Scientist: The target is a glyoxalase/bleomycin resistance protein/dioxygenase from Eubacteriales: MNLSVFPGVHHVCMKVRDIQKSVDFYVSQLGYTVRLQWDGGAMLKSPDGTHLEFFPVDEEEGYSHVAYICKDVDKAYAELLENGCTSVSAPESLTIPSDPALPVRIAFVRDPAGNKIELFKEL

The starting minibinder is: GESSSEFSSEEALRYLELFLEALENGDYELADYYVDLLVRNSSDRANARRIERFFDWYRYIRARGPDYMRYFRRYARRFRRERRRQ

Structure prediction before any mutation:
């Protein structure tokens, strides 16, 4: 069975120096609404239902990674490693510390070109 | 019973210091141990929720790789200083 078929993109993550300024800009100018926010990050929802996530950095702002919706993070992770990806972090269940909190299961890999990919399941 | 195994505020500060030390040494297994210990043994419900959110944030940011750890170490020091704010 081919696991390369994913339901779609869950979010794109951007590195920014000022979370709230970025949130304010995308909400006011690009039609996003705030879905999740916590002390240190935010996840916005677009009108078409995907998400944009902001994570803090001190240095270079810009693109971080794409996260894919996964029904089975562990199986997808194992198969991607067999097919040319390298591990960044193994599957782990954790909670995004937003209000409300969001329990998730996630993993990170790099594709053969070195780009970071997140596997993401809301629990 | 099980609730009697809780840390005082002073013990919690000591374990936060040990967590910070482990984090600065790059010993993430030890860092995880101290945060788990703090969550399980917090006697103050508001402080326990704050520690849980700190631990959740630590795990969520760490999963992305080491690039974010400089930011997180500063965040953790601020968290330690502010742990008793109401």
């Amino acid at each position: 069975m081919n696991l390369s078929v994913f339901p779609g993109v869950h979010h794109v993550c951007m590195k920014v120096r000022d979370i709230q300024k970025s949130v304010d800009f995308y909400v006011s100018q690009l039609g996003y609404t705030v879905r999740l926010q916590w002390d240190g990050g935010a996840m916005l929802k677009s009108p078409d239902g995907t998400h944009l996530e902001f994570f803090p950095v001190d240095e270079e702002e810009g693109y971080s990674h794409v996260a894919y919706i996964c029904k089975d993070v562990d199986k997808a992770y194992a198969e991607l490693l067999e097919n040319g990806c390298t591990s960044v972090s193994a599957p782990e269940s954790l909670t995004i510390p937003s209000d409300p909190a969001l329990p998730v299961r996630i993993a990170f890999v790099r594709d053969p070109a070195g780009n970071k990919i997140e596997l993401f399941k809301e629990l | 019973g099980e609730s009697s195994s809780e840390f005082s505020s002073e013990e919690a500060l000591r374990y936060l210091e040990l967590f910070l030390e482990a984090l600065e040494n790059g010993d993430y297994e030890l860092a995880d141990y101290y945060v788990d210990l703090l969550v399980r043994n917090s006697s103050d419900r508001a402080n326990a929720r704050r520690i849980e959110r700190f631990f959740d944030w630590y795990r969520y940011i760490r999963a992305r790789g080491p690039d974010y750890m400089r930011y997180f170490r500063r965040y953790a020091r601020r968290f330690r200083r502010e742990r008793r704010r109401q």

Every structure and binding outcome here comes from computation rather than experiment.

Would D56E, Y60R and R64E together help or hurt the interaction with the target?

Colleague: Hurt, badly, the predictions say. In the starting binder's third helix, Asp56 rests on target Thr95 and Pro97. Tyr60 nestles among hydrophobic target residues and hydrogen-bonds to target Glu53, which also pairs with binder Arg64. The variant has no reliable pose. Burying an arginine and facing Glu53 with another acid could both be costly, but neither is isolated.

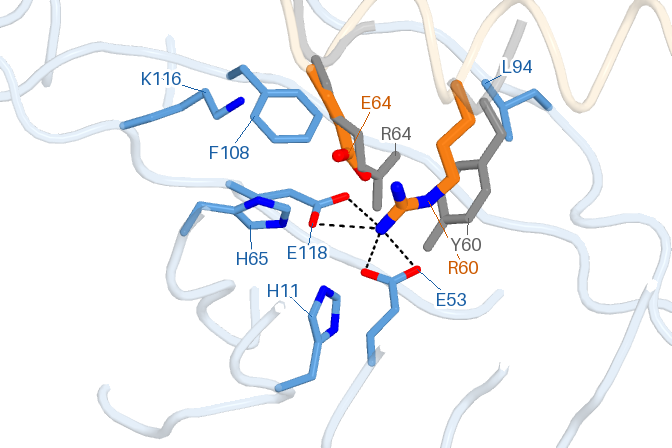
Y60R and R64E near target Glu53, Leu94 and Phe108, with old side chains gray, new ones orange and target residues blue. Here and below, any dashes link polar atoms that lie close in one sampled model; a bond that most other predictions lack is treated as absent in the text.

Scientist: Is D56N with Y60F a favourable change?

Colleague: No, it is predicted to be very unfavourable, and the binder cannot be placed with confidence. Phenylalanine keeps the ring but lacks the hydroxyl that bonds to target Glu53. That may be the cause, though this pair cannot rule out D56N.

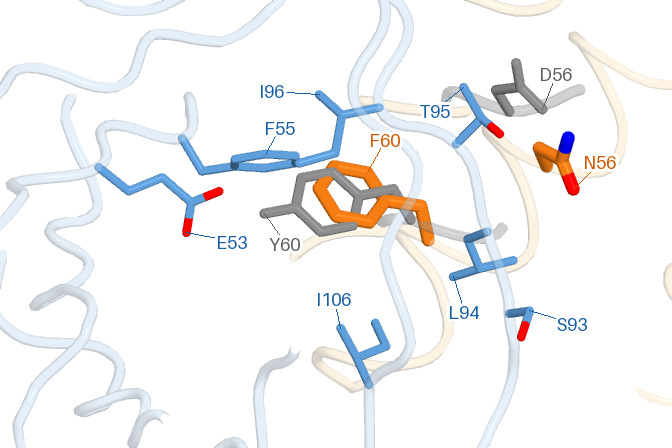
Y60F and D56N near target Glu53, Phe55 and Thr95.

Scientist: Does R70E weaken binding?

Colleague: No, predicted binding looks about the same. Arg70, in the binder's fourth helix, forms a salt bridge with target Glu59, whereas the glutamate sits near the like-charged target Asp58. That bridge seems to matter little. The starting sequence remains the working design.

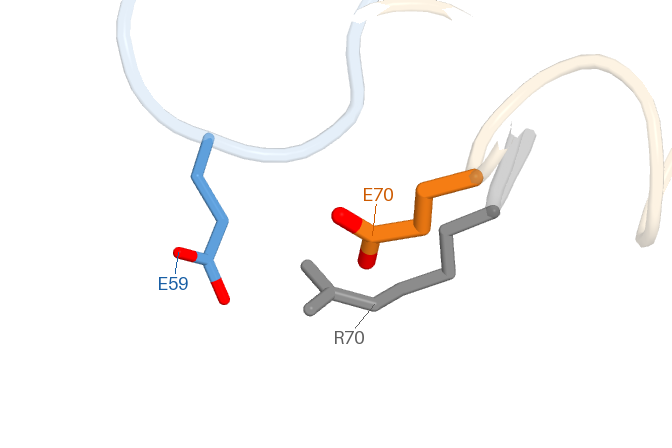
R70E beside target Glu59.

Scientist: Would D67E help or hurt?

Colleague: Help, by the predictions. Asp67, also in the fourth helix, has no lasting target contact, while glutamate forms a salt bridge with target Lys116, plausibly through its longer reach. Binder Trp57 also gains a hydrogen bond to the target's Asp39 backbone, Ile61 meets target Pro56, and Arg64 pairs with target Glu118. This becomes the working design.

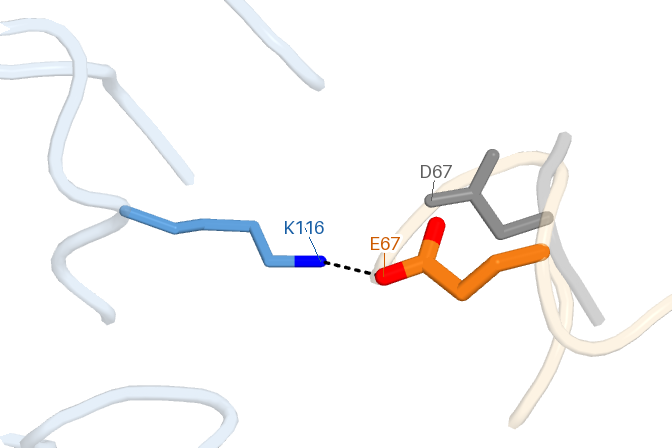
D67E beside target Lys116.

Scientist: Could you say whether R62K, R74M and Y75W are favourable together?

Colleague: They are computed to be unfavourable. Binder position 62 has no persistent contact either way. Methionine gives up Arg74's salt bridge to target Asp58, and tryptophan trades Tyr75's hydrogen bond to target Asp39 for packing against target Gly40 and Pro56. This acidic patch may prefer polar partners.

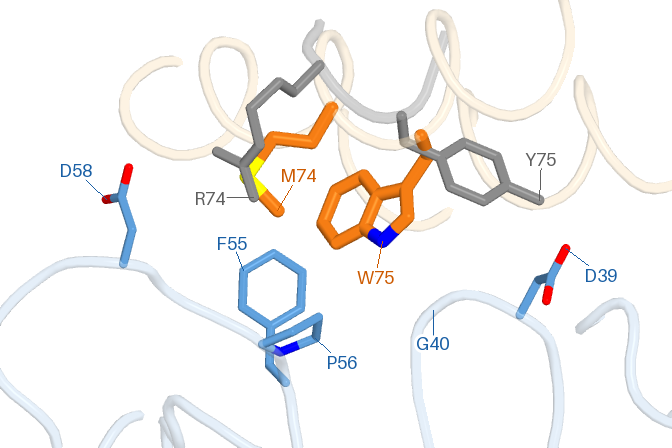
Y75W and R74M near target Asp39, Gly40, Pro56 and Asp58.

Scientist: Does Y75A alone weaken binding?

Colleague: Yes, it is expected to. Alanine loses both the packing and the hydrogen bond with target Asp39, and binder Trp57 and Ile61 come off target Pro56. The tyrosine may therefore help seat the neighbouring helix too.

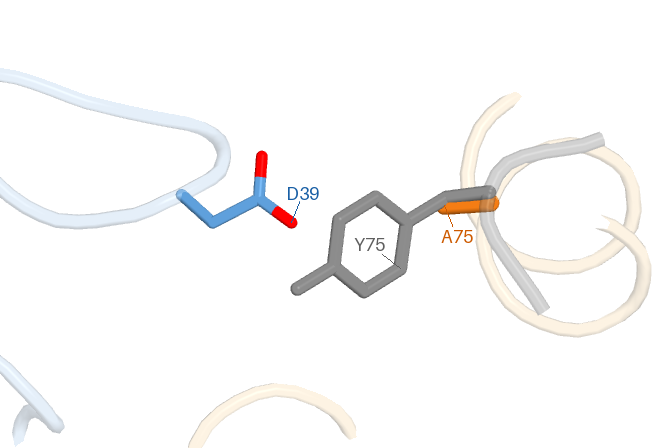
Y75A beside target Asp39.

Scientist: Would D56E on its own help or hurt?

Colleague: Neither, really, in the predictions, so it is not kept. Glutamate lies against target Thr95 and Pro97 just as aspartate does. That points toward Y60R, R64E or both as the trouble in the first variant.

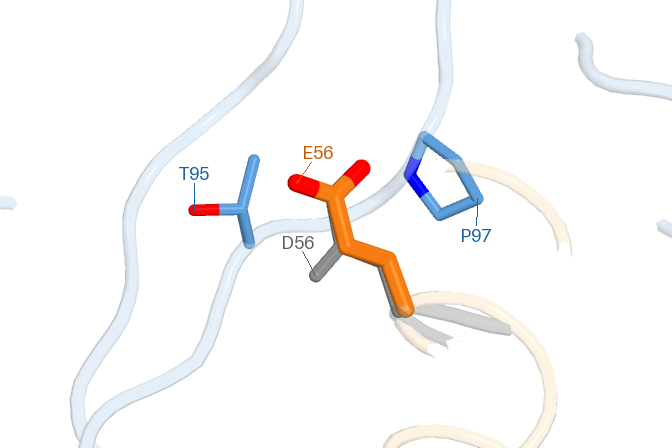
D56E beside target Thr95 and Pro97.

Scientist: Is E67M favourable for binding?

Colleague: It is neutral as modelled, and Glu67 stays. The salt bridge to target Lys116 gives way to glancing contact with that lysine and target Lys15. So the bridge alone probably doesn't explain the gain from D67E.

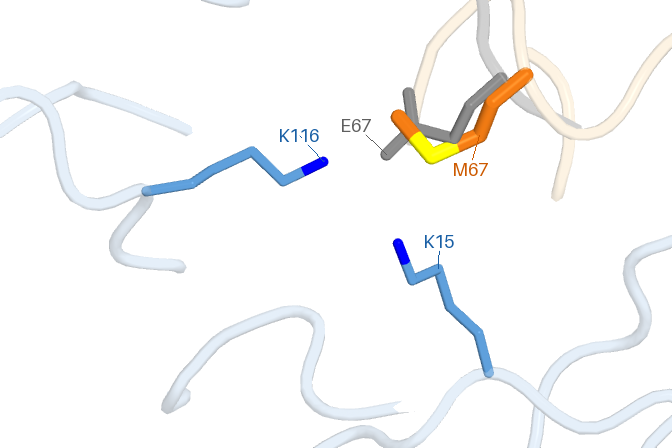
E67M beside target Lys15 and Lys116.

Scientist: Does D56I weaken binding?

Colleague: Yes, predicted binding drops sharply. Aspartate touches target Thr95 and Pro97, but isoleucine yields no dependable pose to compare. A hydrophobic side chain that branches close to the backbone may fit this spot poorly.

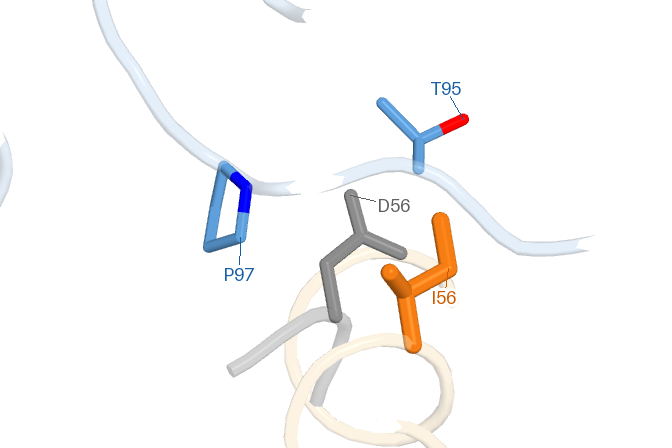
D56I with target Thr95 and Pro97.

Scientist: Would W57I help or hurt?

Colleague: Hurt, as computed. Binder Trp57 spreads across target Trp38, Gly40, Phe55 and Pro56 and hydrogen-bonds to the Asp39 backbone. Isoleucine touches only target Pro97. It has neither the broad ring nor the ring NH, which likely explains the loss.

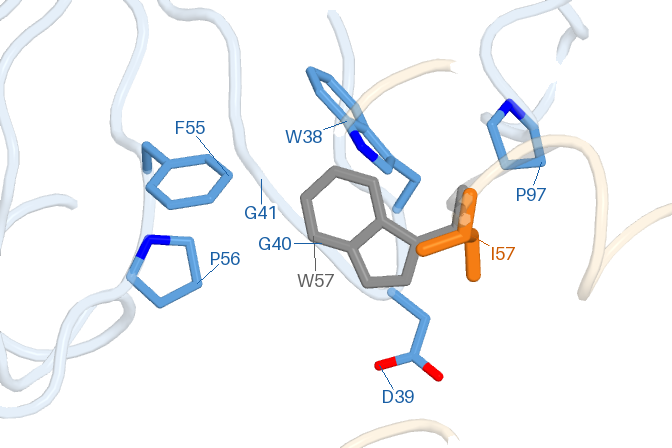
W57I near target Trp38, Asp39, Phe55, Pro56 and Pro97.

Scientist: Is the combination of R64F, R70W and Y75P favourable?

Colleague: No, the prediction is unfavourable. Phe64 keeps contact with target Phe108 and Lys116 but loses arginine's bridges to target Glu53 and Glu118. Trp70 lies on target Val57 instead of pairing with target Glu59. Pro75 loses hold of target Asp39 and may distort the helix. No single mutation can be blamed, though Y75A already suggests that losing the tyrosine is costly.

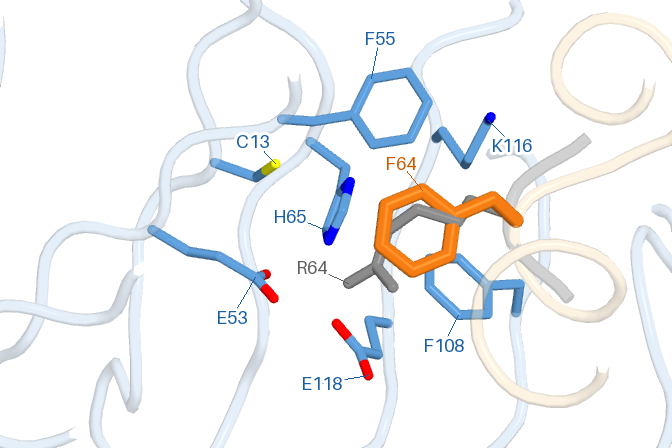
R64F near target Glu53, His65, Phe108 and Glu118.

Scientist: Does E67D with Y68L weaken binding?

Colleague: Yes, it does in the predictions. Aspartate manages to keep the bridge to target Lys116 here. Binder Tyr68 touches target Lys15, Phe55 and Val57 and hydrogen-bonds to target Ser64, while leucine retains only Phe55. The smaller footprint may matter, but the variant also undoes the helpful D67E.

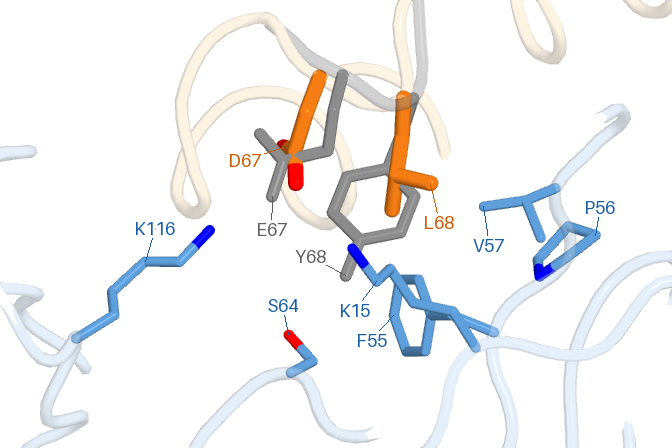
Y68L and E67D near target Lys15, Phe55, Val57, Ser64 and Lys116.

Scientist: Would W57V with R70N help or hurt?

Colleague: Hurt, severely, with no trustworthy pose predicted. The mutations remove the ring lying across target Trp38 and Phe55 and the charge that pairs with target Glu59. Since R70E is tolerated and W57I is not, the small valine is the likelier cause.

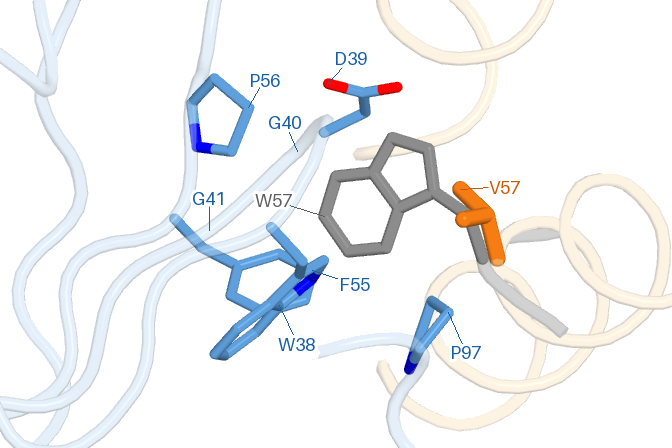
W57V with target Trp38, Gly40, Phe55 and Pro56.

Scientist: Are R64H, Y68F and R70D favourable together?

Colleague: Yes, they are predicted to be, and this becomes the working design. His64 loses the bridges to target Glu53 and Glu118 but keeps the packing against target Phe55 and Phe108 and the backbone hydrogen bond with target Lys116. Phe68 drops the bond to target Ser64 yet still covers target Lys15, Phe55 and Val57. Asp70 gives up the bridge to target Glu59 and only grazes target Asp58. Those polar links seem dispensable here, but the contacts don't explain the gain or show which mutation provides it.

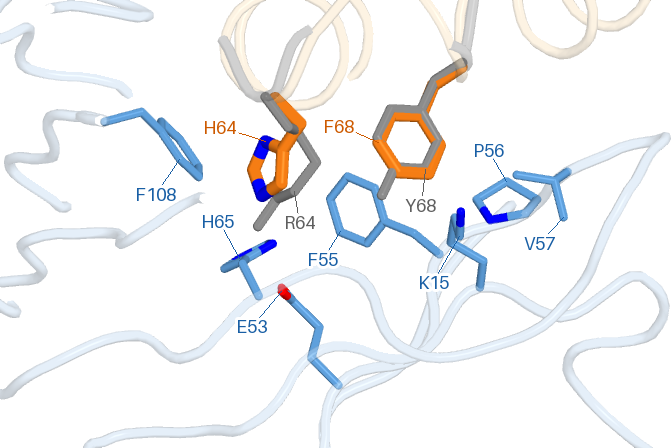
R64H and Y68F near target Lys15, Glu53, Phe55, Val57 and Phe108.

Scientist: Does F19I weaken binding?

Colleague: Yes, modelled binding is weaker. Position 19 is in the binder's first helix, where neither side chain holds a contact with the target. Still, binder Trp57 loses its hydrogen bond to the target's Asp39 backbone. Perhaps phenylalanine supports the fold that presents the binding helices.

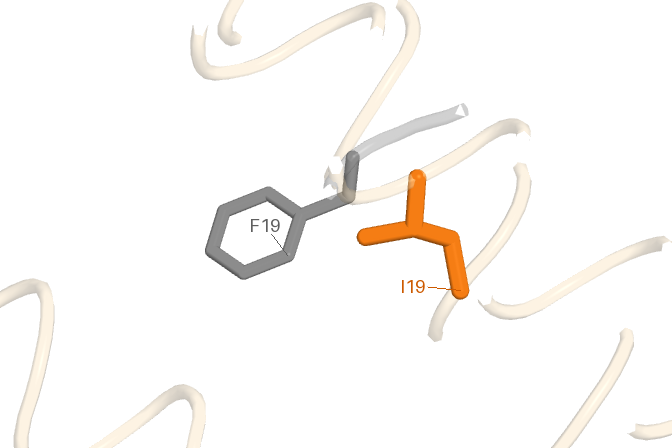
F19I in the binder, with no target residue close enough to draw.

Scientist: Would E24K with D56N help or hurt?

Colleague: Help, according to the predictions, and both are kept. Position 24, in the first helix, has no stable target contact before or after. Asn56 stays against target Thr95 but leaves Pro97. Binder Arg78 gains a salt bridge to target Asp39, while Tyr75 loses its hydrogen bond there. Making the binder less negative may suit this acidic surface, though neither mutation is isolated. Asparagine being acceptable here also casts suspicion on Y60F in the earlier pair.

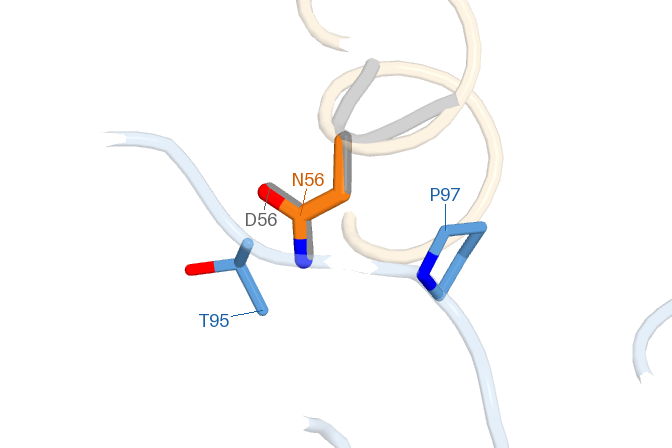
D56N beside target Thr95 and Pro97.

Scientist: Which design is best overall?

Colleague: That one, with far better predicted binding than the start and a confidently modelled interface. It carries E24K, D56N, R64H, D67E, Y68F and R70D: GESSSEFSSEEALRYLELFLEALKNGDYELADYYVDLLVRNSSDRANARRIERFFNWYRYIRAHGPEFMDYFRRYARRFRRERRRQ

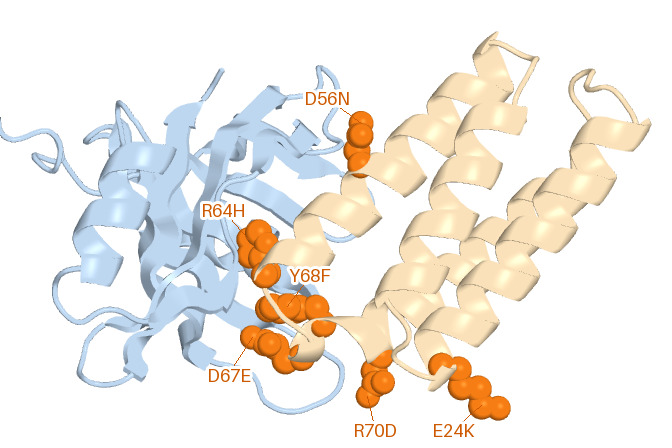
The final complex, with the target pale blue, the binder pale orange and side chains that differ from the start as orange spheres.

Scientist: What does this target want from a binder?

Colleague: The predictions favour a largely aromatic face on the third and fourth helices, gathered around target Phe55. Binder position 57 suits tryptophan, with its breadth and hydrogen bond, and 60 suits tyrosine, probably in part because its hydroxyl reaches target Glu53. Ile61, His64 and an aromatic ring at 68 complete the binder's packing, with Tyr75 against target Asp39.

Around that face, they favour a polar side chain at 56 and a longer one than aspartate at 67. Binder Arg59, Arg74 and Arg78 pair with target Glu92, Asp58 and Asp39, though none is tested alone, and binder position 70 tolerates either charge.

They disfavour small branched residues at 57, isoleucine at 56, alanine at 75 and, apparently, replacing Tyr60. They also favour keeping binder Phe19, even though it lies away from the target.